Engineer: The target is a STAS domain-containing protein from Flavobacteriaceae, possibly just one domain of it: MAFQIKKNDGILNVHGALNSENTQNLKQHFKTFLSEVDGIILSLENVTTMEPFSALSLEQIYLDFVRSNRVIRIIGRENRDIAGVMKTTKTSYILSDDRI

The starting design is an 84-residue minibinder: NNKEKLTMKDVKKLAKALEKGKYGLSEKEHKNILDQLKDNVATFARAQELGFSKETVEQIEAQAIASFSKEEQKKLLSILEQLQ

This is the structural model for those sequences.
């Protein structure tokens, strides 16, 4: 429904539509967290839509973590609402296998 | 107005300019906007590398510009005019 970021048990849960404007807000949160923690878990399981720009932006965040030797896990492999856009943008590889 | 809408060419020019000067932006505004300009340049370059259709690339360009607030876009257009 409405865009929200909820922190629960060390997991950042994103709810609602990811678009250009709130993706920038999400990036700001990550830059803050990166300076304070060694790793982060981001859940996209409750994302209802995603713009191609947002998918590419998440890929950049993922690569920044990897290049900085920081741990990031992005959960959302079972979310059918984002699978199409992430396949089209070739960003599905950043998603973790969260079932195991 | 001479220019009503930013393009990715403008974003690249603005990123280079803001690395060299603040153009009346506060220190916080300058850092945030410059970081966002650089991020948008990298994201757009990735989109072009993937070889999407012209229509899809134009959509991603529009979305990258929309990531700036209306107020930020107006400030960036003003700065761009100073660079002309």

What does the site look like?

Analyst: It is mostly helical. The target's Pro52, Phe53 and Leu56 form a hydrophobic patch, met by the binder's Asn40 and Thr43 on helix 2 and Ile60, Gln63, Ala64 and Ser67 on helix 3. The binder's Leu50 and Phe52 lie against the target's stretch from Thr88 to Lys90. Salt bridges join the binder's Asp35 and Asp39 to the target's Lys27 and Lys31 region, and its Arg46 to the target's Glu59. All structures and effects on binding here are computed, not measured.

Engineer: Each candidate carries one binder mutation and is compared with the working design, the best so far. Is Ile60 to Leu a predicted improvement or a regression?

Analyst: A regression. On helix 3, Ile60 packs against the target's Pro52 and Leu56, whereas the leucine candidate has no reliable placement on the target. The two side chains are the same size, so shape may be the issue: isoleucine branches at the beta carbon, next to the backbone, and leucine one carbon farther out.

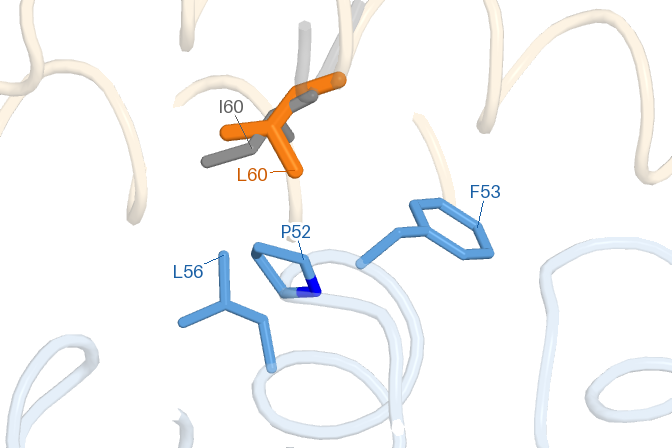
Ile60 to Leu near the target's Pro52, Phe53 and Leu56, with the old side chain gray, the new one orange and target residues blue. In every panel, a dashed line is a polar contact in that particular model; some don't hold up in repeat predictions, and the text doesn't count them.

Engineer: Would Leu50 to Ile be expected to outcompete the working design?

Analyst: Plausibly not; they look evenly matched. Leu50, on helix 2, rests on the target's Thr89 and Lys90, while isoleucine only grazes the target's Leu56 and Thr89. The lighter contact has no evident cost, which suggests some freedom of shape here. Leu50 stays.

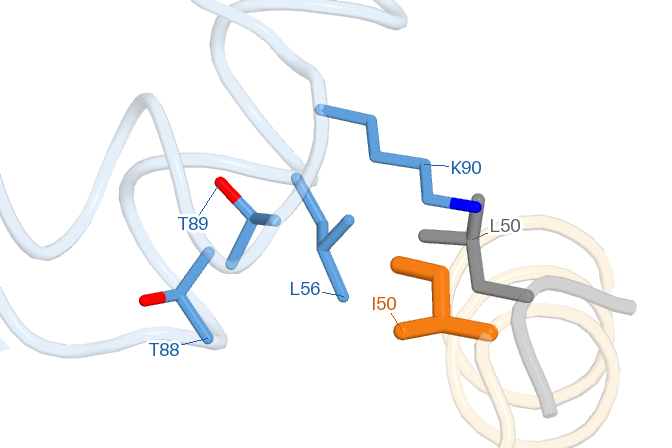
Leu50 to Ile, with the target's Leu56, Thr88, Thr89 and Lys90.

Engineer: Does Thr43 to Asp outperform the working design in predicted binding?

Analyst: No, it underperforms. Thr43 reaches from helix 2 to the target's Phe53 and Leu56, and with aspartate the complex becomes too uncertain to read. A carboxylate is costly to strip of water, and those hydrophobic neighbours probably offer nothing in return.

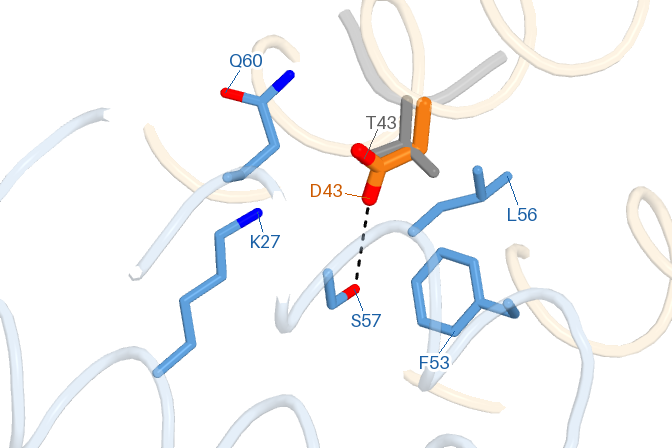
Thr43 to Asp among the target's Lys27, Phe53, Leu56, Ser57 and Gln60.

Engineer: Is modelled binding worse or better with Asn32 to Lys?

Analyst: Neither; it is about unchanged, and Asn32 remains. Either side chain only brushes the target's Gln28 from helix 2, so the added positive charge seems to find little to act on.

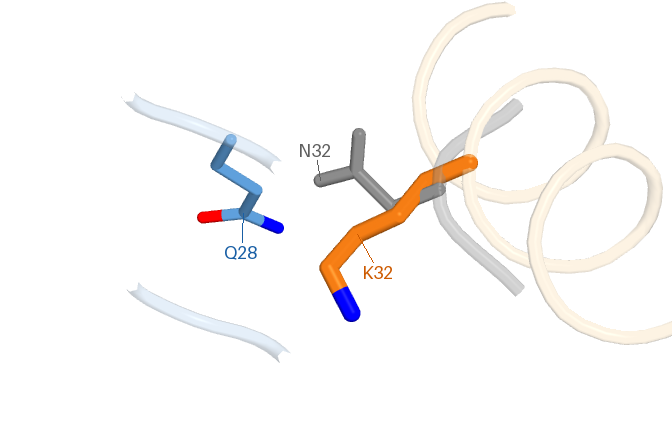
Asn32 to Lys beside the target's Gln28.

Engineer: Describe the change in predicted affinity from Ala64 to Phe.

Analyst: Predicted affinity falls. Ala64, on helix 3, sets its methyl group against the target's Phe53. Aromatic rings can pair well, but this candidate settles into no dependable arrangement. Where a methyl already reaches the target, there is probably no room for a ring.

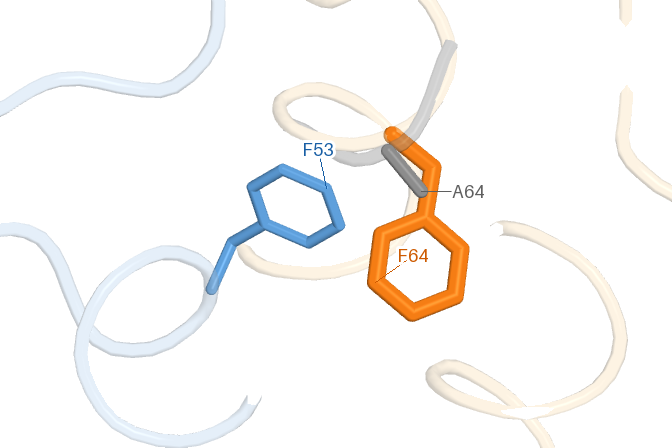
Ala64 to Phe next to the target's Phe53.

Engineer: For predicted binding, is Asp35 to Trp an improvement or a regression?

Analyst: Neither; it performs on par. Asp35, on helix 2, forms a salt bridge with the target's Lys31, while tryptophan lies against both Lys27 and Lys31 of the target. Lysine's long hydrocarbon stem can support a ring, so packing may make up for the lost charge pair. The working design keeps aspartate.

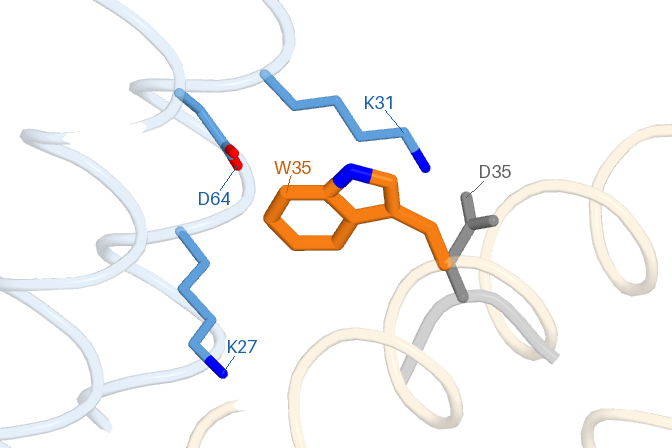
Asp35 to Trp, with the target's Lys27, Lys31 and Asp64.

Engineer: Would Gln63 to Phe outcompete the working design in the predictions?

Analyst: No, plausibly it would lose by a wide margin. Gln63, on helix 3, has a hydrogen bond involving backbone with the target's Ser20, packs on the target's Glu51 and Phe53, and hydrogen bonds to the backbone of that Phe53. With phenylalanine, no trustworthy binding geometry emerges. The ring is bulkier and lacks glutamine's amide, so it likely crowds the spot and leaves a target backbone group without a partner.

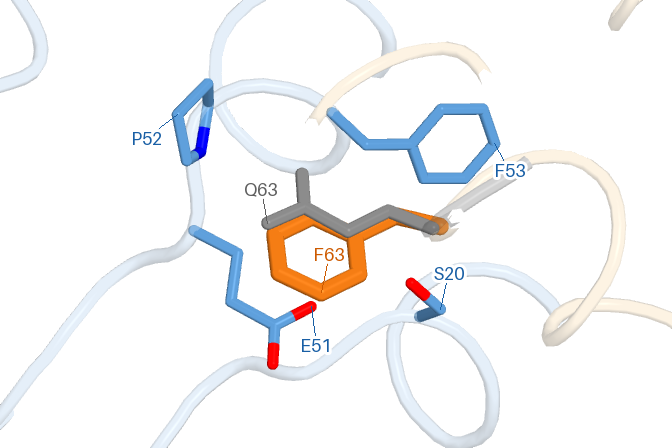
Gln63 to Phe, with the target's Ser20, Glu51, Pro52 and Phe53.

Engineer: Is Phe52 to Trp predicted to outperform the working design?

Analyst: No, it is predicted to underperform. The binder's Phe52 sits in the loop between helices 2 and 3, leaning on the target's Thr88 and Thr89. Tryptophan leaves the binder's position in doubt, perhaps because its double ring is too large for the space.

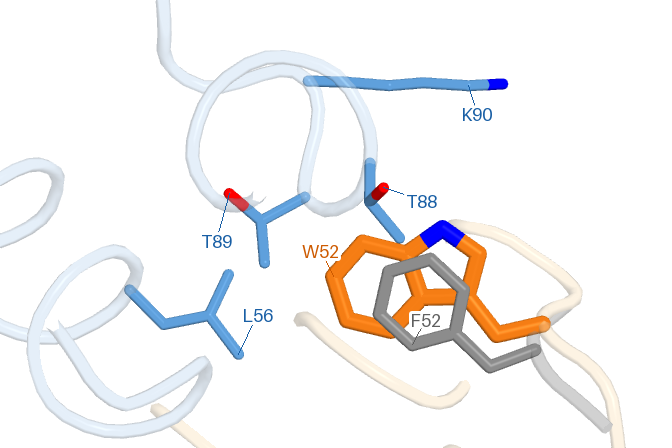
Phe52 to Trp near the target's Leu56, Thr88, Thr89 and Lys90.

Engineer: Is computed binding worse or better with Ala66 to Ser?

Analyst: Neither, so Ala66 stays. Both residues make only glancing contact from helix 3 with the target's Ser20 and Glu21. Those are polar neighbours, but the new hydroxyl picks up no steady hydrogen bond with them.

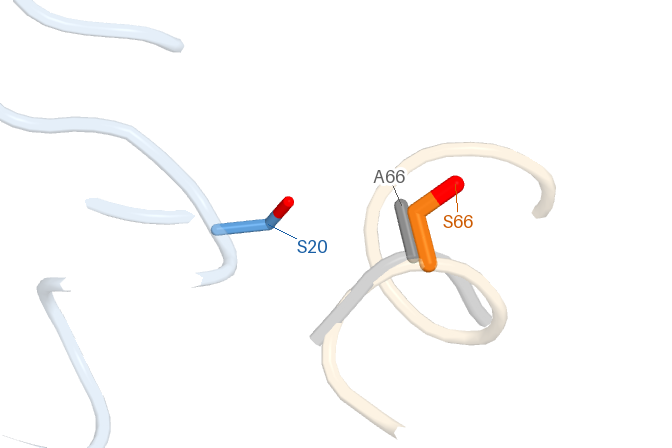
Ala66 to Ser beside the target's Ser20.

Engineer: What happens to predicted affinity with Thr43 to Val?

Analyst: Predicted affinity rises, and this becomes the working design. Valine keeps threonine's packing on the target's Phe53 and Leu56 and also reaches the target's Ser57. It has nearly the same shape, with a methyl in place of the hydroxyl. Taken with the aspartate result, that suggests the less polar this side chain is, the better it suits the patch.

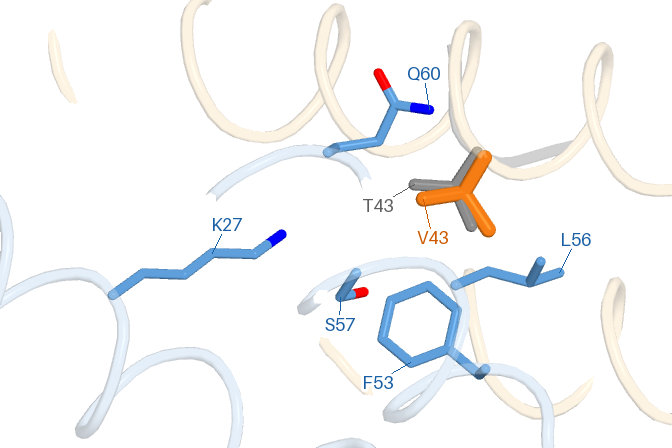
Thr43 to Val among the target's Lys27, Phe53, Leu56, Ser57 and Gln60.

Engineer: Is Thr56 to Ile a predicted improvement or a regression?

Analyst: An improvement, and it is carried forward alongside Val43. The binder's Thr56, on helix 3, has no lasting contact with the target, but isoleucine packs against the target's Thr88. The binder's nearby Phe52 also gains contact with the target's Leu56 and Lys90. A longer nonpolar side chain seems to extend the packed surface and may help seat the loop.

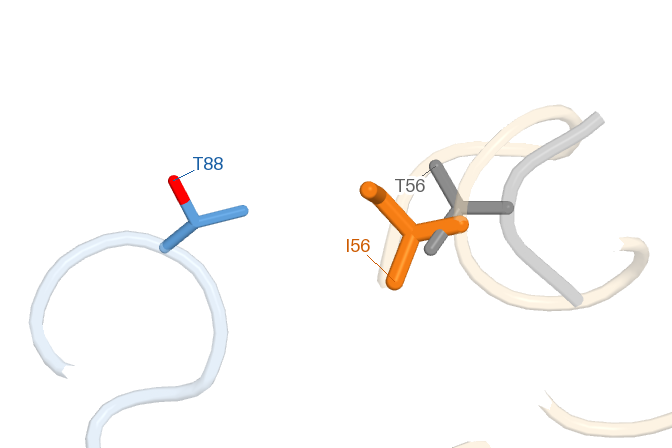
Thr56 to Ile next to the target's Thr88.

Engineer: Would Ala64 to Met be expected to outcompete the working design?

Analyst: No, plausibly it would lose, so alanine stays. Methionine packs on the target's Phe53 just as alanine does, and the contacts alone don't explain the drop. Since both a flexible chain and a rigid ring fare worse here, the helix probably needs a small residue to approach closely.

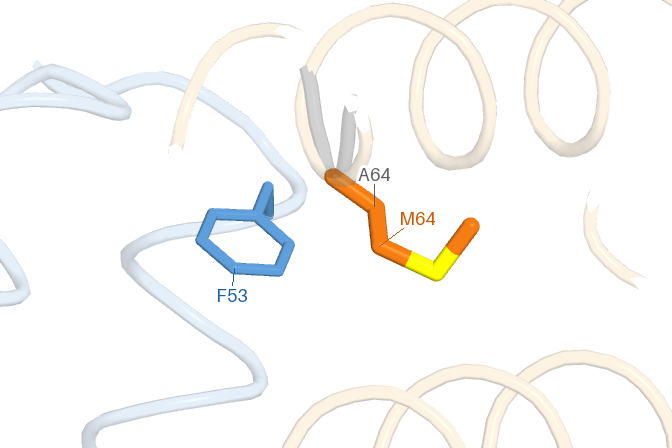
Ala64 to Met against the target's Phe53.

Engineer: Does Phe52 to Leu outperform the working design in modelled binding?

Analyst: Yes, it outperforms, and Leu52 joins Val43 and Ile56 in the working design. By now Phe52 packs on the target's Leu56, Thr89 and Lys90; leucine keeps Thr89 and Lys90 and gives up Leu56. Elsewhere, the binder's Leu50 gains a backbone hydrogen bond to the target's Lys90, and the binder's Ile60 reaches the target's Phe53. A smaller loop residue may let the surfaces settle together, which also fits the poorer result with tryptophan.

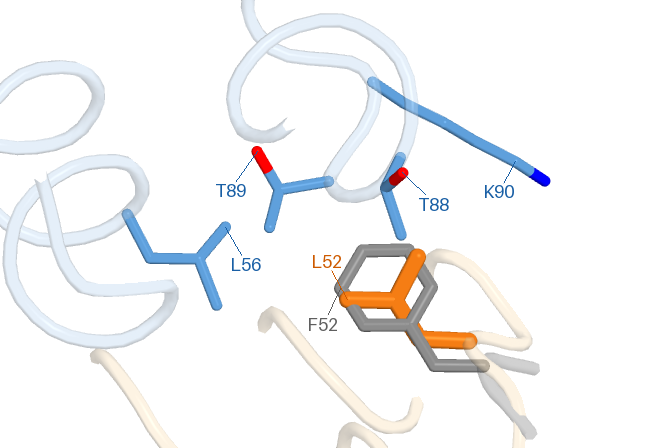
Phe52 to Leu near the target's Leu56, Thr88, Thr89 and Lys90.

Engineer: Is predicted binding worse or better with Lys5 to His?

Analyst: Neither; it is essentially unchanged. This loop position near the binder's N terminus has no steady target contact with either residue, and lysine is kept.

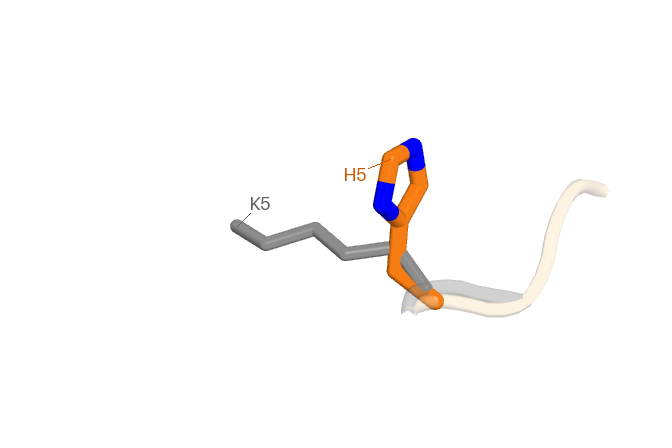
Lys5 to His, with no target residue close enough to be drawn.

Engineer: Describe how predicted affinity responds to Ile60 to Val.

Analyst: Predicted affinity holds steady, so Ile60 remains. Valine touches the same target residues, Pro52, Phe53 and Leu56. Meanwhile the binder's Leu52 picks up the target's Leu56, and the binder's Ile56 the target's Pro52, perhaps offsetting the missing carbon. Valine shares the beta branch that leucine lacks, which supports the idea that shape matters here, though the leucine candidate comes from an earlier working design.

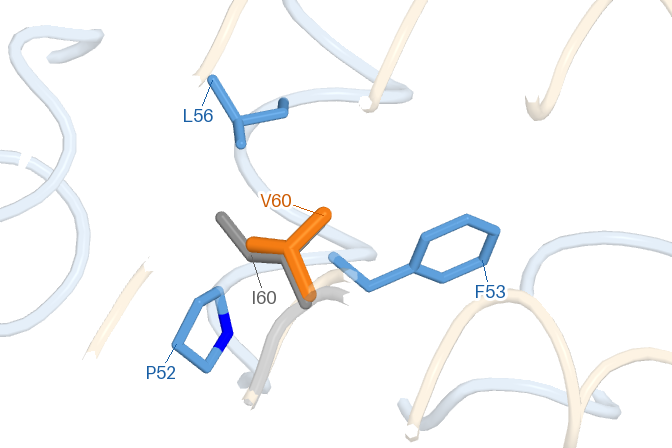
Ile60 to Val, with the target's Pro52, Phe53 and Leu56.

Engineer: In computed binding, is Glu71 to Asp an improvement or a regression?

Analyst: Neither; it is on par, and Glu71 stays. The mutation shortens an acidic side chain on helix 4 that has no consistent contact with the target before or after.

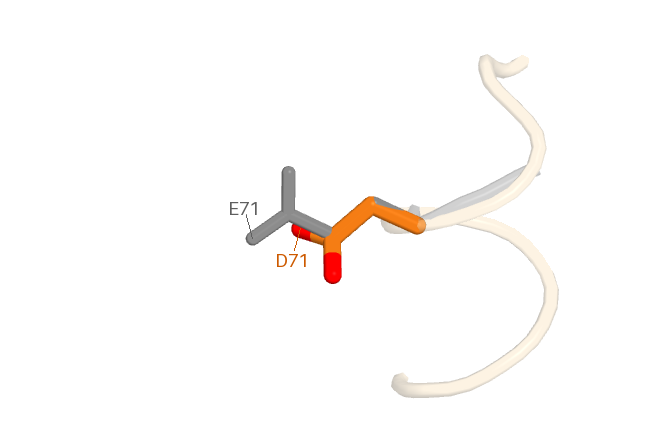
Glu71 to Asp, with no target residue within drawing range.

Engineer: Would Asn32 to Gln be predicted to outcompete the working design?

Analyst: Plausibly not; they look level, and asparagine is retained. Its faint touch on the target's Gln28 disappears with glutamine. As with lysine, the position appears too peripheral to matter much.

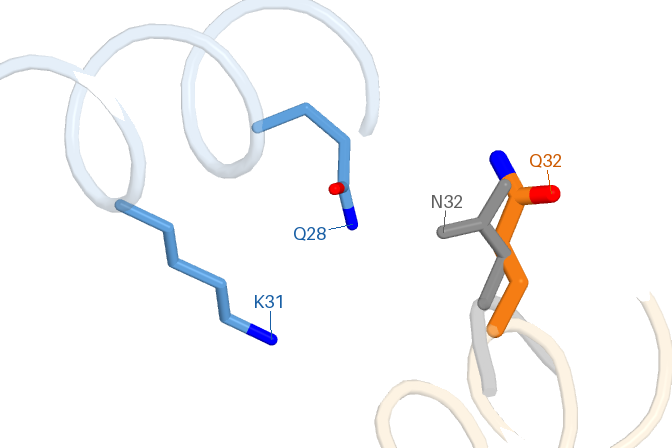
Asn32 to Gln near the target's Gln28 and Lys31.

Engineer: Does Glu4 to Asp outperform the working design in predicted binding?

Analyst: No, they perform alike, so Glu4 stays. The charge is preserved, and neither residue engages the target from this N-terminal loop.

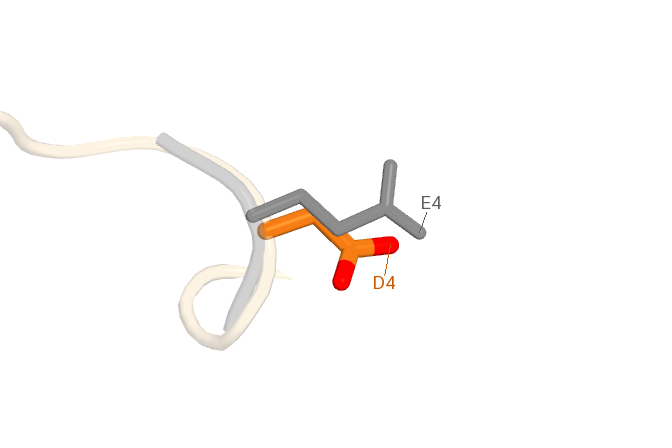
Glu4 to Asp, with no target residue near enough to show.

Engineer: Is modelled binding worse or better with Asp35 to Ser?

Analyst: Neither; it is about the same, and Asp35 is kept. The salt bridge to the target's Lys31 becomes a hydrogen bond to the same residue. With serine and tryptophan both tolerated, the negative charge looks dispensable, possibly because water weakens such a pair at the rim of an interface.

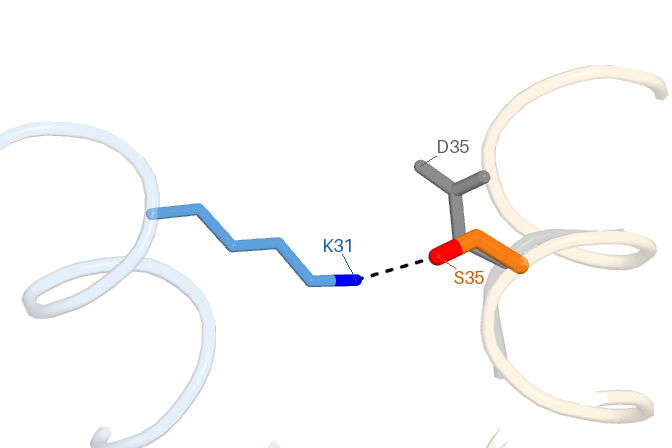
Asp35 to Ser beside the target's Lys31.

Engineer: Which design comes out best overall?

Analyst: The one carrying Thr43 to Val, Thr56 to Ile and Phe52 to Leu. It is predicted to bind far better than the start, and its modelled interface is confident. Its sequence is: NNKEKLTMKDVKKLAKALEKGKYGLSEKEHKNILDQLKDNVAVFARAQELGLSKEIVEQIEAQAIASFSKEEQKKLLSILEQLQ

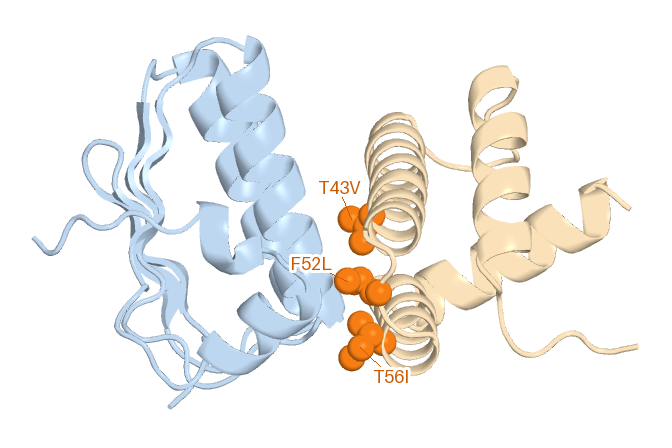
The whole final complex, with the target pale blue, the binder pale orange and the side chains that differ from the start as orange spheres.

Engineer: So what does this target want from a binder?

Analyst: The predictions favor closely fitted nonpolar side chains over the target's Pro52, Phe53 and Leu56. On the binder, that means valine at 43, a beta-branched isoleucine or valine at 60, and a small alanine at 64. Along the target's Thr88 to Lys90, they favor medium-sized aliphatic residues: isoleucine at binder position 56, leucine at 52, and leucine or isoleucine at 50. Beside the hydrophobic patch, they favor keeping the binder's Gln63, whose amide can satisfy the target's backbone.

The binder's Asp39 and Arg46 form salt bridges with the target's Lys27 and Glu59, and its Gln36, Asn40 and Ser67 add packing, but no candidate tests how much these matter. Binder positions 4, 5, 32, 35, 66 and 71 tolerate the mutations tried. What the predictions advise against is a negative charge at 43, leucine at 60, and extra bulk where the fit seems tight: tryptophan at 52, phenylalanine or methionine at 64, and above all phenylalanine in place of Gln63.